# A two-helix minibinder against a phage protein

The binder covered a surface of its target, a phage protein, formed by several β-strands and the loops around them, where hydrophobic side chains lay among polar and charged ones. The binder had 66 residues, arranged as an N-terminal loop and two linked helices.

Target sequence: MIKDKISEIYDALMSDEELSKITIKSFERPETLPTDQTSIVIIPLGPPIQSDQGSNTSFSKTFLYQINVESINRIECKKMQGLVEKVMESQGFYQIAGGLDEWIPEIKRYADARTYKGKSKLYDDY

Starting binder sequence: VKDREDMKRSEVVRIYLKIMGRLVDSLSRALAAGEDPADDSREAIERTKGFMAELERLLRELEAAE

Predicted complex (target, then binder):
Amino acid sequence: MIKDKISEIYDALMSDEELSKITIKSFERPETLPTDQTSIVIIPLGPPIQSDQGSNTSFSKTFLYQINVESINRIECKKMQGLVEKVMESQGFYQIAGGLDEWIPEIKRYADARTYKGKSKLYDDY
Amino acid sequence: VKDREDMKRSEVVRIYLKIMGRLVDSLSRALAAGEDPADDSREAIERTKGFMAELERLLRELEAAE
Repeated sequence: MIKDKISEIYDALMSDEELSKITIKSFERPETLPTDQTSIVIIPLGPPIQSDQGSNTSFSKTFLYQINVESINRIECKKMQGLVEKVMESQGFYQIAGGLDEWIPEIKRYADARTYKGKSKLYDDY
Repeated sequence: VKDREDMKRSEVVRIYLKIMGRLVDSLSRALAAGEDPADDSREAIERTKGFMAELERLLRELEAAE
């Protein structure tokens, strides 16, 4: 059975009471951006990559997701990304150092973009 | 009089490429500063650039259709 990690992440984010009140999208095909409402975009950074090399056949797959929070309100942007981090941690993901917190003039919204890394067992089919 | 609902899909893709390019710069600075385990930042940079290449291919398709 093929598992869909991005759907698992989407479901986890939607289970948070505050995050469930805003638009959360998976970025598999770009569409028009949300209007002036706060939104979250989940961006899969390529297919899972084997991250361990062992002579005894034990491997894991590394998943990387960029999660953008976009809002006309910078403080809300930061607040929502803080909630995202807690949910991602519960899913075994951690935030990589580096990130973006900028005003994007073309869409008149703040964007807070973070990269999250997590692992799964090799024998799961992702 | 430009509205987000009036943006072409290609214009949306260009914005995401810009955002991702700036994220690559931030990851590169973190890597250079030793703020992260070296493999995490390097891997993230490579995978982000890979996704940007996919978006650049999509952008060419969208602009050809538009």

Every outcome here rests on scoring the interfaces of predicted structures, so neither structures nor outcomes were measured. Each step mutated the incumbent, the best design so far, and was compared with it.

## Step 1: R9E

R9E, in helix 1, was predicted to boost binding and was carried forward. The binder's Arg9 had sat near the target's like-charged Arg29, whereas Glu9 formed a salt bridge with it and touched target Pro30. Turning repulsion into attraction probably explained the gain, which came although binder Tyr16 lost its hydrogen bond to target Glu70.

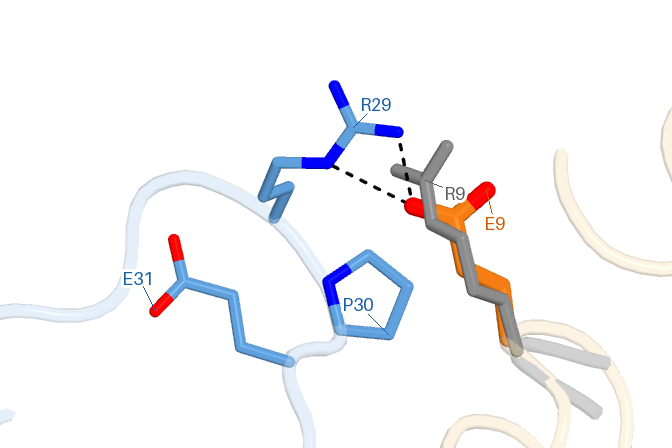
R9E, with the old side chain in gray, the new one in orange, and target Arg29, Pro30 and Glu31 in blue. In every panel, a dashed line is a polar contact in that particular model; the text counts only contacts that most of the models share.

## Step 2: R22F and D40F

R22F in helix 1 and D40F in helix 2 together left computed binding about level, and the incumbent stayed. Binder Phe22 still touched target Leu100 but lost the salt bridge to Glu102. Binder Phe40 rested against target Lys117, without the aspartate's salt bridge to it or hydrogen bond to Tyr94. New contacts elsewhere may have compensated.

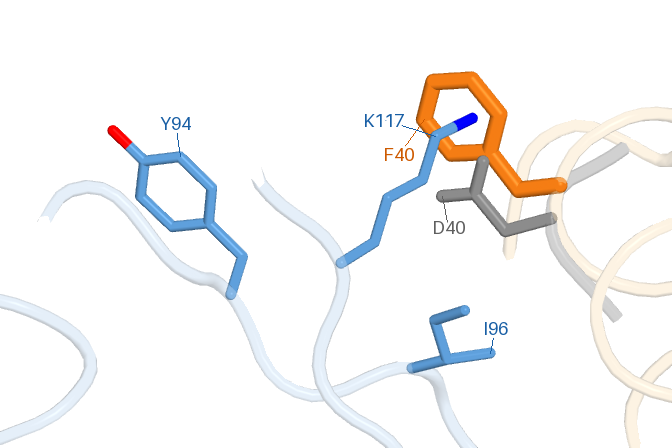
D40F beside target Tyr94, Ile96 and Lys117.

## Step 3: I15K

With I15K in helix 1, predicted affinity decreased sharply. Binder Ile15 had lain against the target loop at Glu106 and Ile107. The variant could not be placed reliably on the target, so a cost for burying charge there was only an inference.

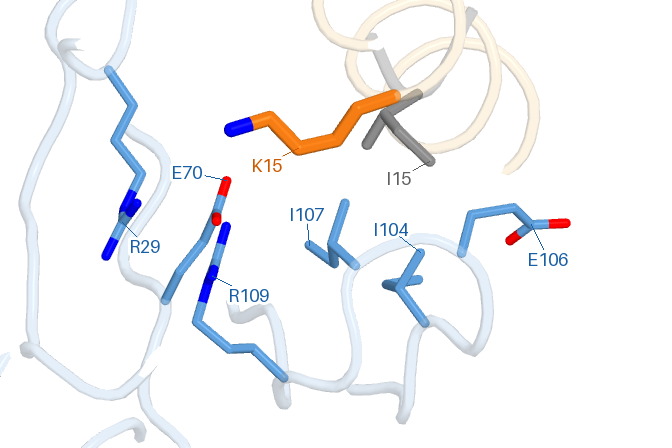
I15K amid target residues including Ile104, Glu106, Ile107 and Arg109.

## Step 4: Y16W

Y16W, in helix 1, was computed to be unfavorable. Binder Tyr16 had touched target Phe27, and tryptophan reached Val41 and Ile43 as well. However, the binder's N-terminal loop lost backbone hydrogen bonds to target Leu33 and Thr35, suggesting that the larger ring fitted at that loop's expense.

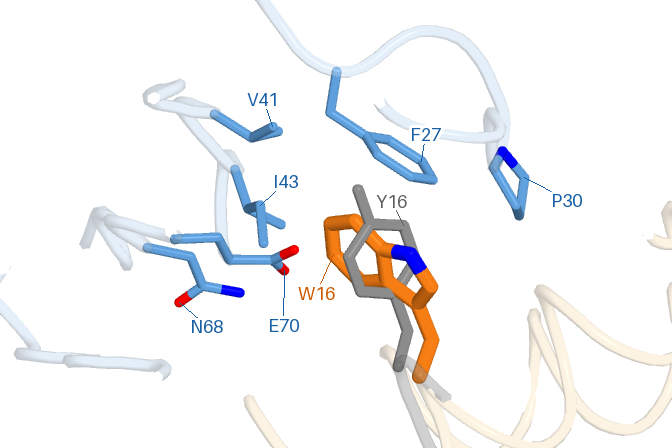
Y16W near target Phe27, Pro30, Val41 and Ile43.

## Step 5: K18T

Predicted affinity hardly moved with K18T in helix 1, which was not kept. Binder Lys18 had formed a salt bridge with target Glu106, while threonine made no lasting contact. The bridge apparently added little, as is common for ion pairs exposed to water.

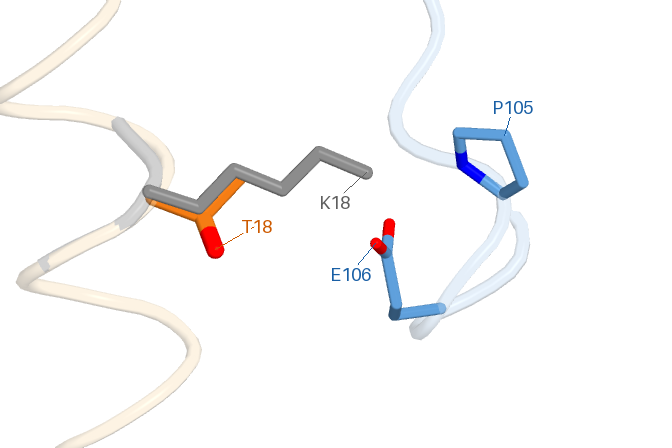
K18T next to target Pro105 and Glu106.

## Step 6: D40N

Computed binding went down steeply with D40N in helix 2. Binder Asn40 hydrogen-bonded to target Tyr94 and Lys117, but the salt bridge to Lys117 was gone, as were backbone hydrogen bonds from the binder's N-terminal loop. Lost charge alone could not readily explain the drop, since uncharged phenylalanine had been tolerated here alongside R22F.

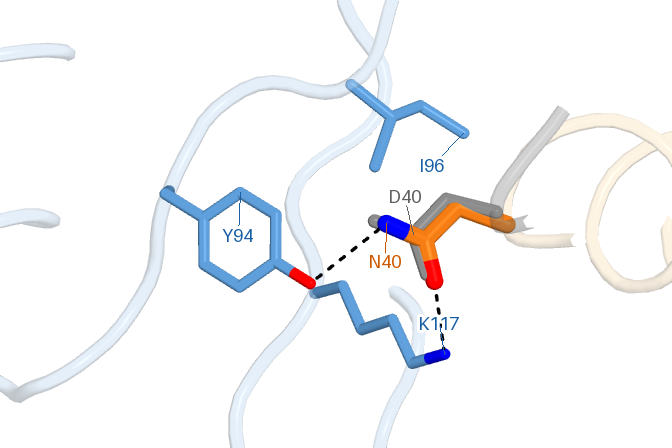
D40N with target Tyr94, Ile96 and Lys117.

## Step 7: E43L

The variant with E43L in helix 2 was predicted to bind better and became the incumbent. Binder Glu43 had touched target Leu64 and paired with Lys117; leucine leaned on target Ile49 instead. Binder Asp36 also gained a hydrogen bond to the backbone of target Ala97. Hydrophobic contact seemed to suit position 43 more than a salt bridge did.

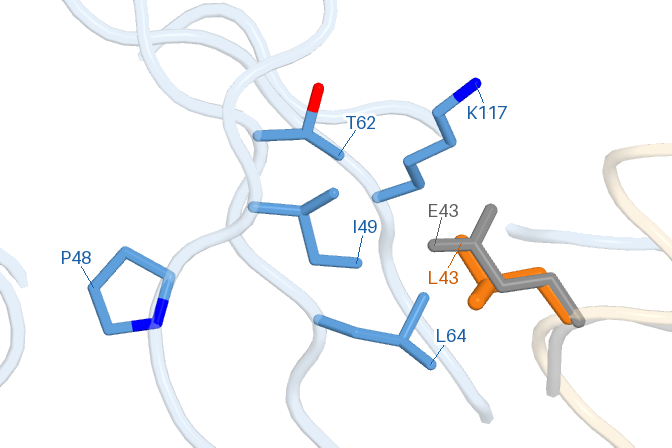
E43L among target Ile49, Leu64 and Lys117.

## Step 8: Y16F

Y16F, in helix 1, was predicted to diminish binding. The ring stayed on target Phe27 and Ile43 and added Pro30, while binder Arg4 lost contacts with target Leu33, Thr35 and Arg109. The incumbent's tyrosine showed no hydrogen bond to the target, so its own contacts did not explain the hydroxyl's value.

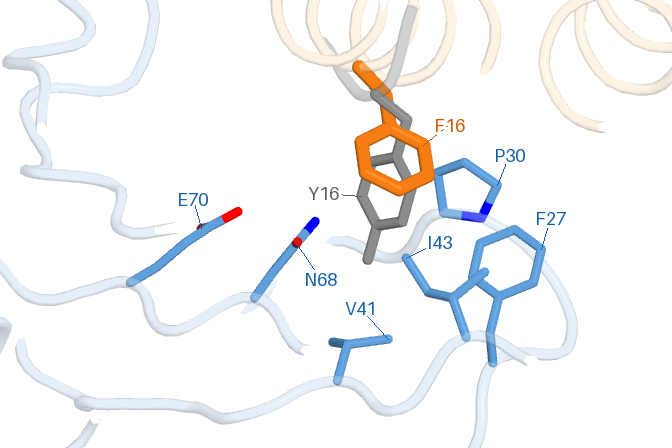
Y16F near target Phe27, Pro30, Ile43 and Glu70.

## Step 9: I19M

I19M, in helix 1, was computed to be neutral and was set aside. Like isoleucine, binder Met19 touched target Leu100, and it also reached Ala111. Either hydrophobic side chain appeared adequate.

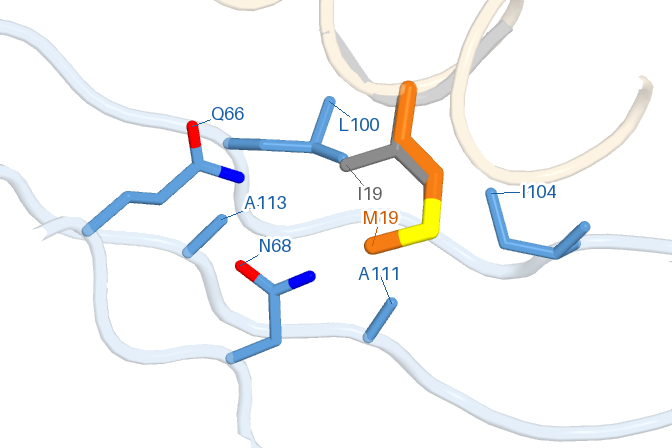
I19M facing target Leu100, Ile104 and Ala111.

## Step 10: A44F and L55M

Together, A44F and L55M in helix 2 were computed to be strongly unfavorable. Binder Ala44 had touched target Ile96, whereas Phe44 met Leu45 and Thr115. Binder Met55 engaged target Phe27 more fully than leucine had. Other contacts with target Ile96, Ala97 and Gly99 disappeared, perhaps through crowding by the new ring, but neither mutation was tested alone.

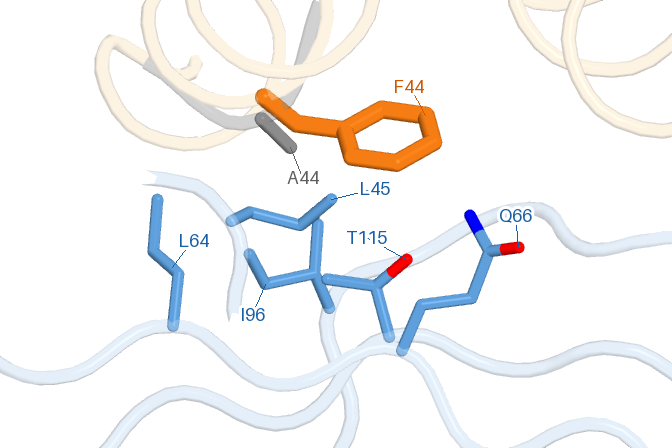
A44F among target Leu45, Ile96 and Thr115.

## Step 11: D3L and D36E

D3L in the N-terminal loop and D36E between the helices left predicted affinity about the same, and neither was retained. Binder position 3 touched target Thr35 either way. Binder Glu36 stayed against target Ala97 but gave up the hydrogen bond to its backbone and the contact with Ile96, at no evident net cost.

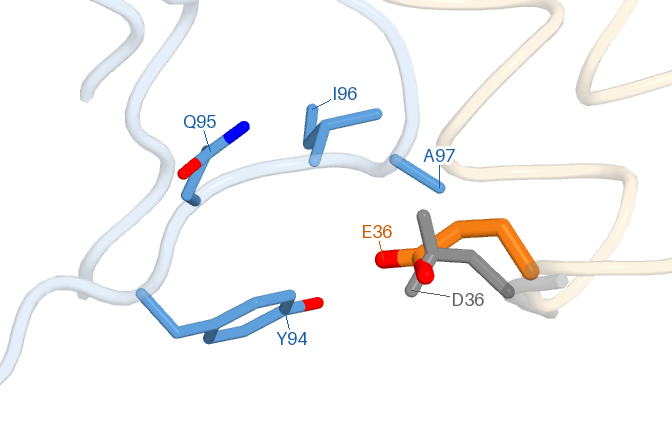
D36E beside target Tyr94, Gln95, Ile96 and Ala97.

## Step 12: E5M

Computed binding held steady with E5M in the N-terminal loop, so the incumbent remained. The backbone of binder Glu5 had hydrogen-bonded to target Leu33 and Thr35, while Met5 only grazed Leu33. These bonds thus seemed dispensable, which weakened them as an explanation for steps 4 and 6.

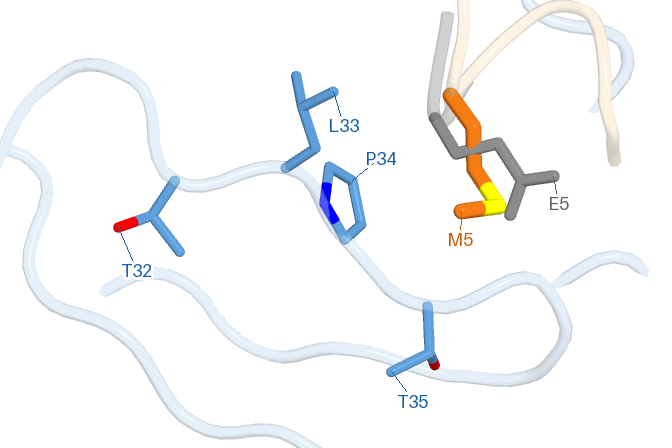
E5M alongside target Thr32, Leu33, Pro34 and Thr35.

## Step 13: K2H and L62A

With K2H in the N-terminal loop and L62A in helix 2, computed binding went up, and both were carried forward. Binder position 2 only brushed target Glu106 before and after, and position 62 had no stable contact in either form. Elsewhere, binder Arg4 gained a backbone hydrogen bond with target Leu33, and binder Val12 met target Glu31. The benefit may have been indirect and could not be assigned to either mutation.

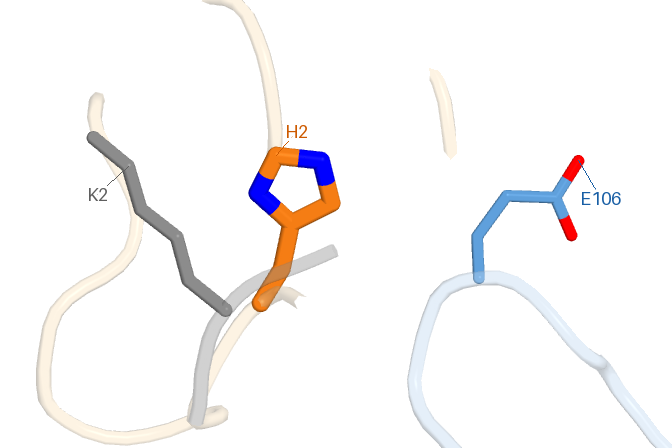
K2H near target Glu106.

## Step 14: D36T

D36T, between the helices, made little difference to predicted affinity and was not adopted. Binder Thr36 preserved the aspartate's contact with target Ile96 and its hydrogen bond to the Ala97 backbone, suggesting that charge was unnecessary here.

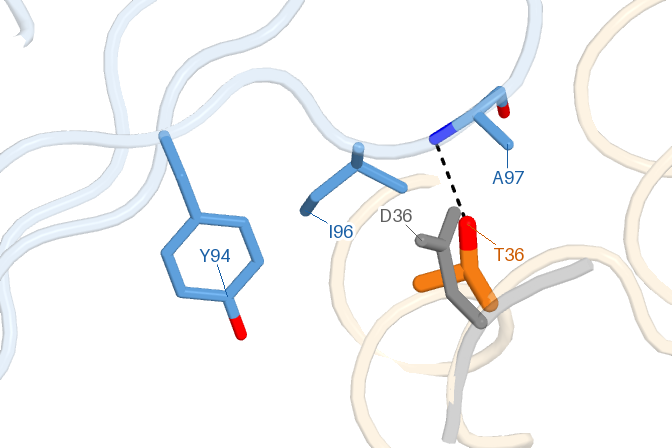
D36T with target Tyr94, Ile96 and Ala97.

## Step 15: L55Y

The variant with L55Y in helix 2 was predicted to bind far worse. Binder Leu55 had only skimmed target Phe27, and tyrosine made similarly faint contact with Phe27, Glu28 and Pro30. The binder shifted, and its Arg4 lost a salt bridge to target Glu70. The bulky ring may not have fitted the earlier arrangement.

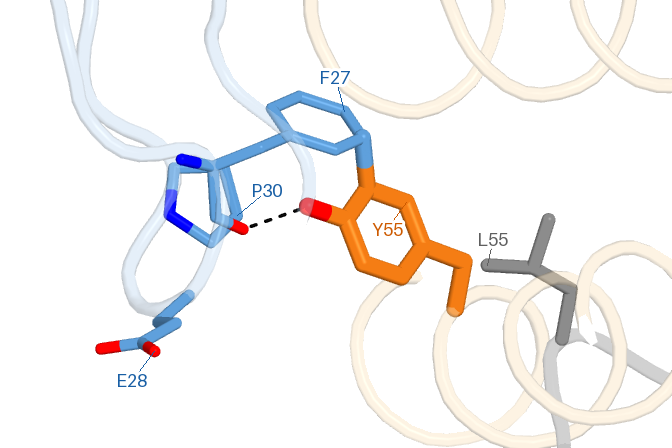
L55Y beside target Phe27, Glu28 and Pro30.

## Step 16: L43E

L43E restored the starting residue in helix 2, and predicted affinity decreased. Binder Glu43 regained target Leu64 and the salt bridge to Lys117 but left Ile49. This agreed with step 7 in pointing to a hydrophobic preference, and leucine stayed.

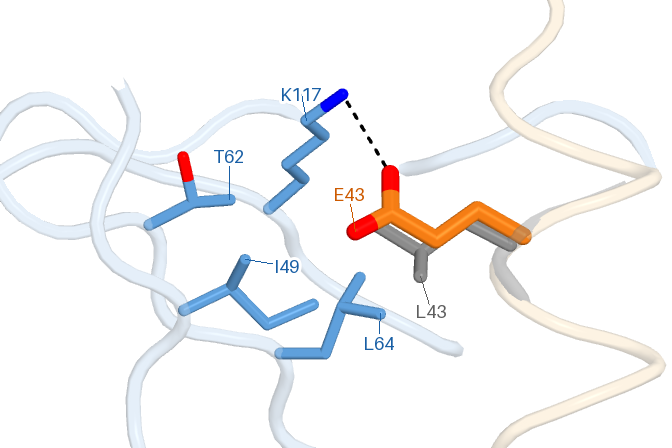
L43E among target Ile49, Thr62, Leu64 and Lys117.

## Step 17: D36S

D36S, between the helices, was computed to be neutral, leaving the incumbent in place. Binder Ser36 kept the hydrogen bond to the backbone of target Ala97 but no longer nestled against that residue or Ile96. Binder Asp40 picked up the Ile96 contact, possibly compensating.

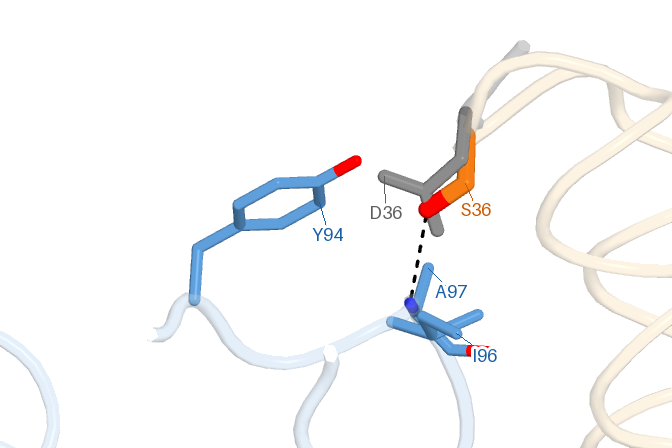
D36S next to target Tyr94, Ile96 and Ala97.

## The best-ranked design

The variant from step 13, carrying K2H, R9E, E43L and L62A, ranked highest. It was predicted to bind far better than the start, with a confidently modelled interface.

Final binder sequence: VHDREDMKESEVVRIYLKIMGRLVDSLSRALAAGEDPADDSRLAIERTKGFMAELERLLREAEAAE

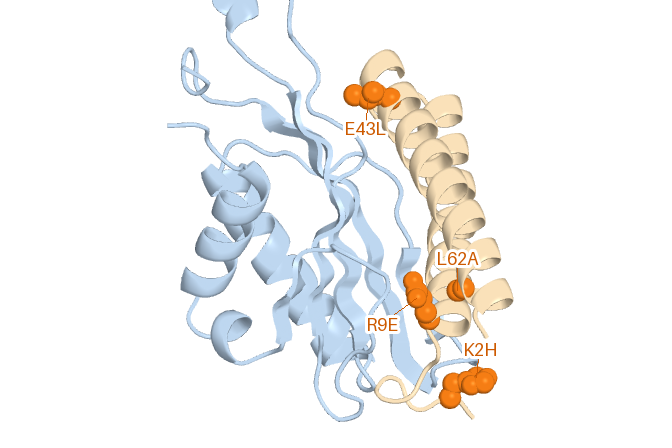
The final complex, with the target in pale blue, the binder in pale orange, and side chains that differ from the start as orange spheres.

## What this target wanted from a binder

On binder helix 1, the predictions favored glutamate at position 9, near target Arg29, and hydrophobic isoleucine at 15, against target Ile107. At binder position 16, over target Phe27 and Ile43, tyrosine outranked both other aromatics tried. On helix 2, they favored leucine at 43, against target Ile49, and aspartate over asparagine at 40, beside target Tyr94 and Lys117. Binder Arg4, Arg47 and Phe51 also made broad contacts but were never varied.

The predictions were tolerant of the replacements tried at binder positions 5, 18, 19 and 36, while K2H and L62A were supported only as a pair. They argued against positive charge at binder positions 9 and 15, glutamate at 43, tyrosine at 55, and A44F combined with L55M.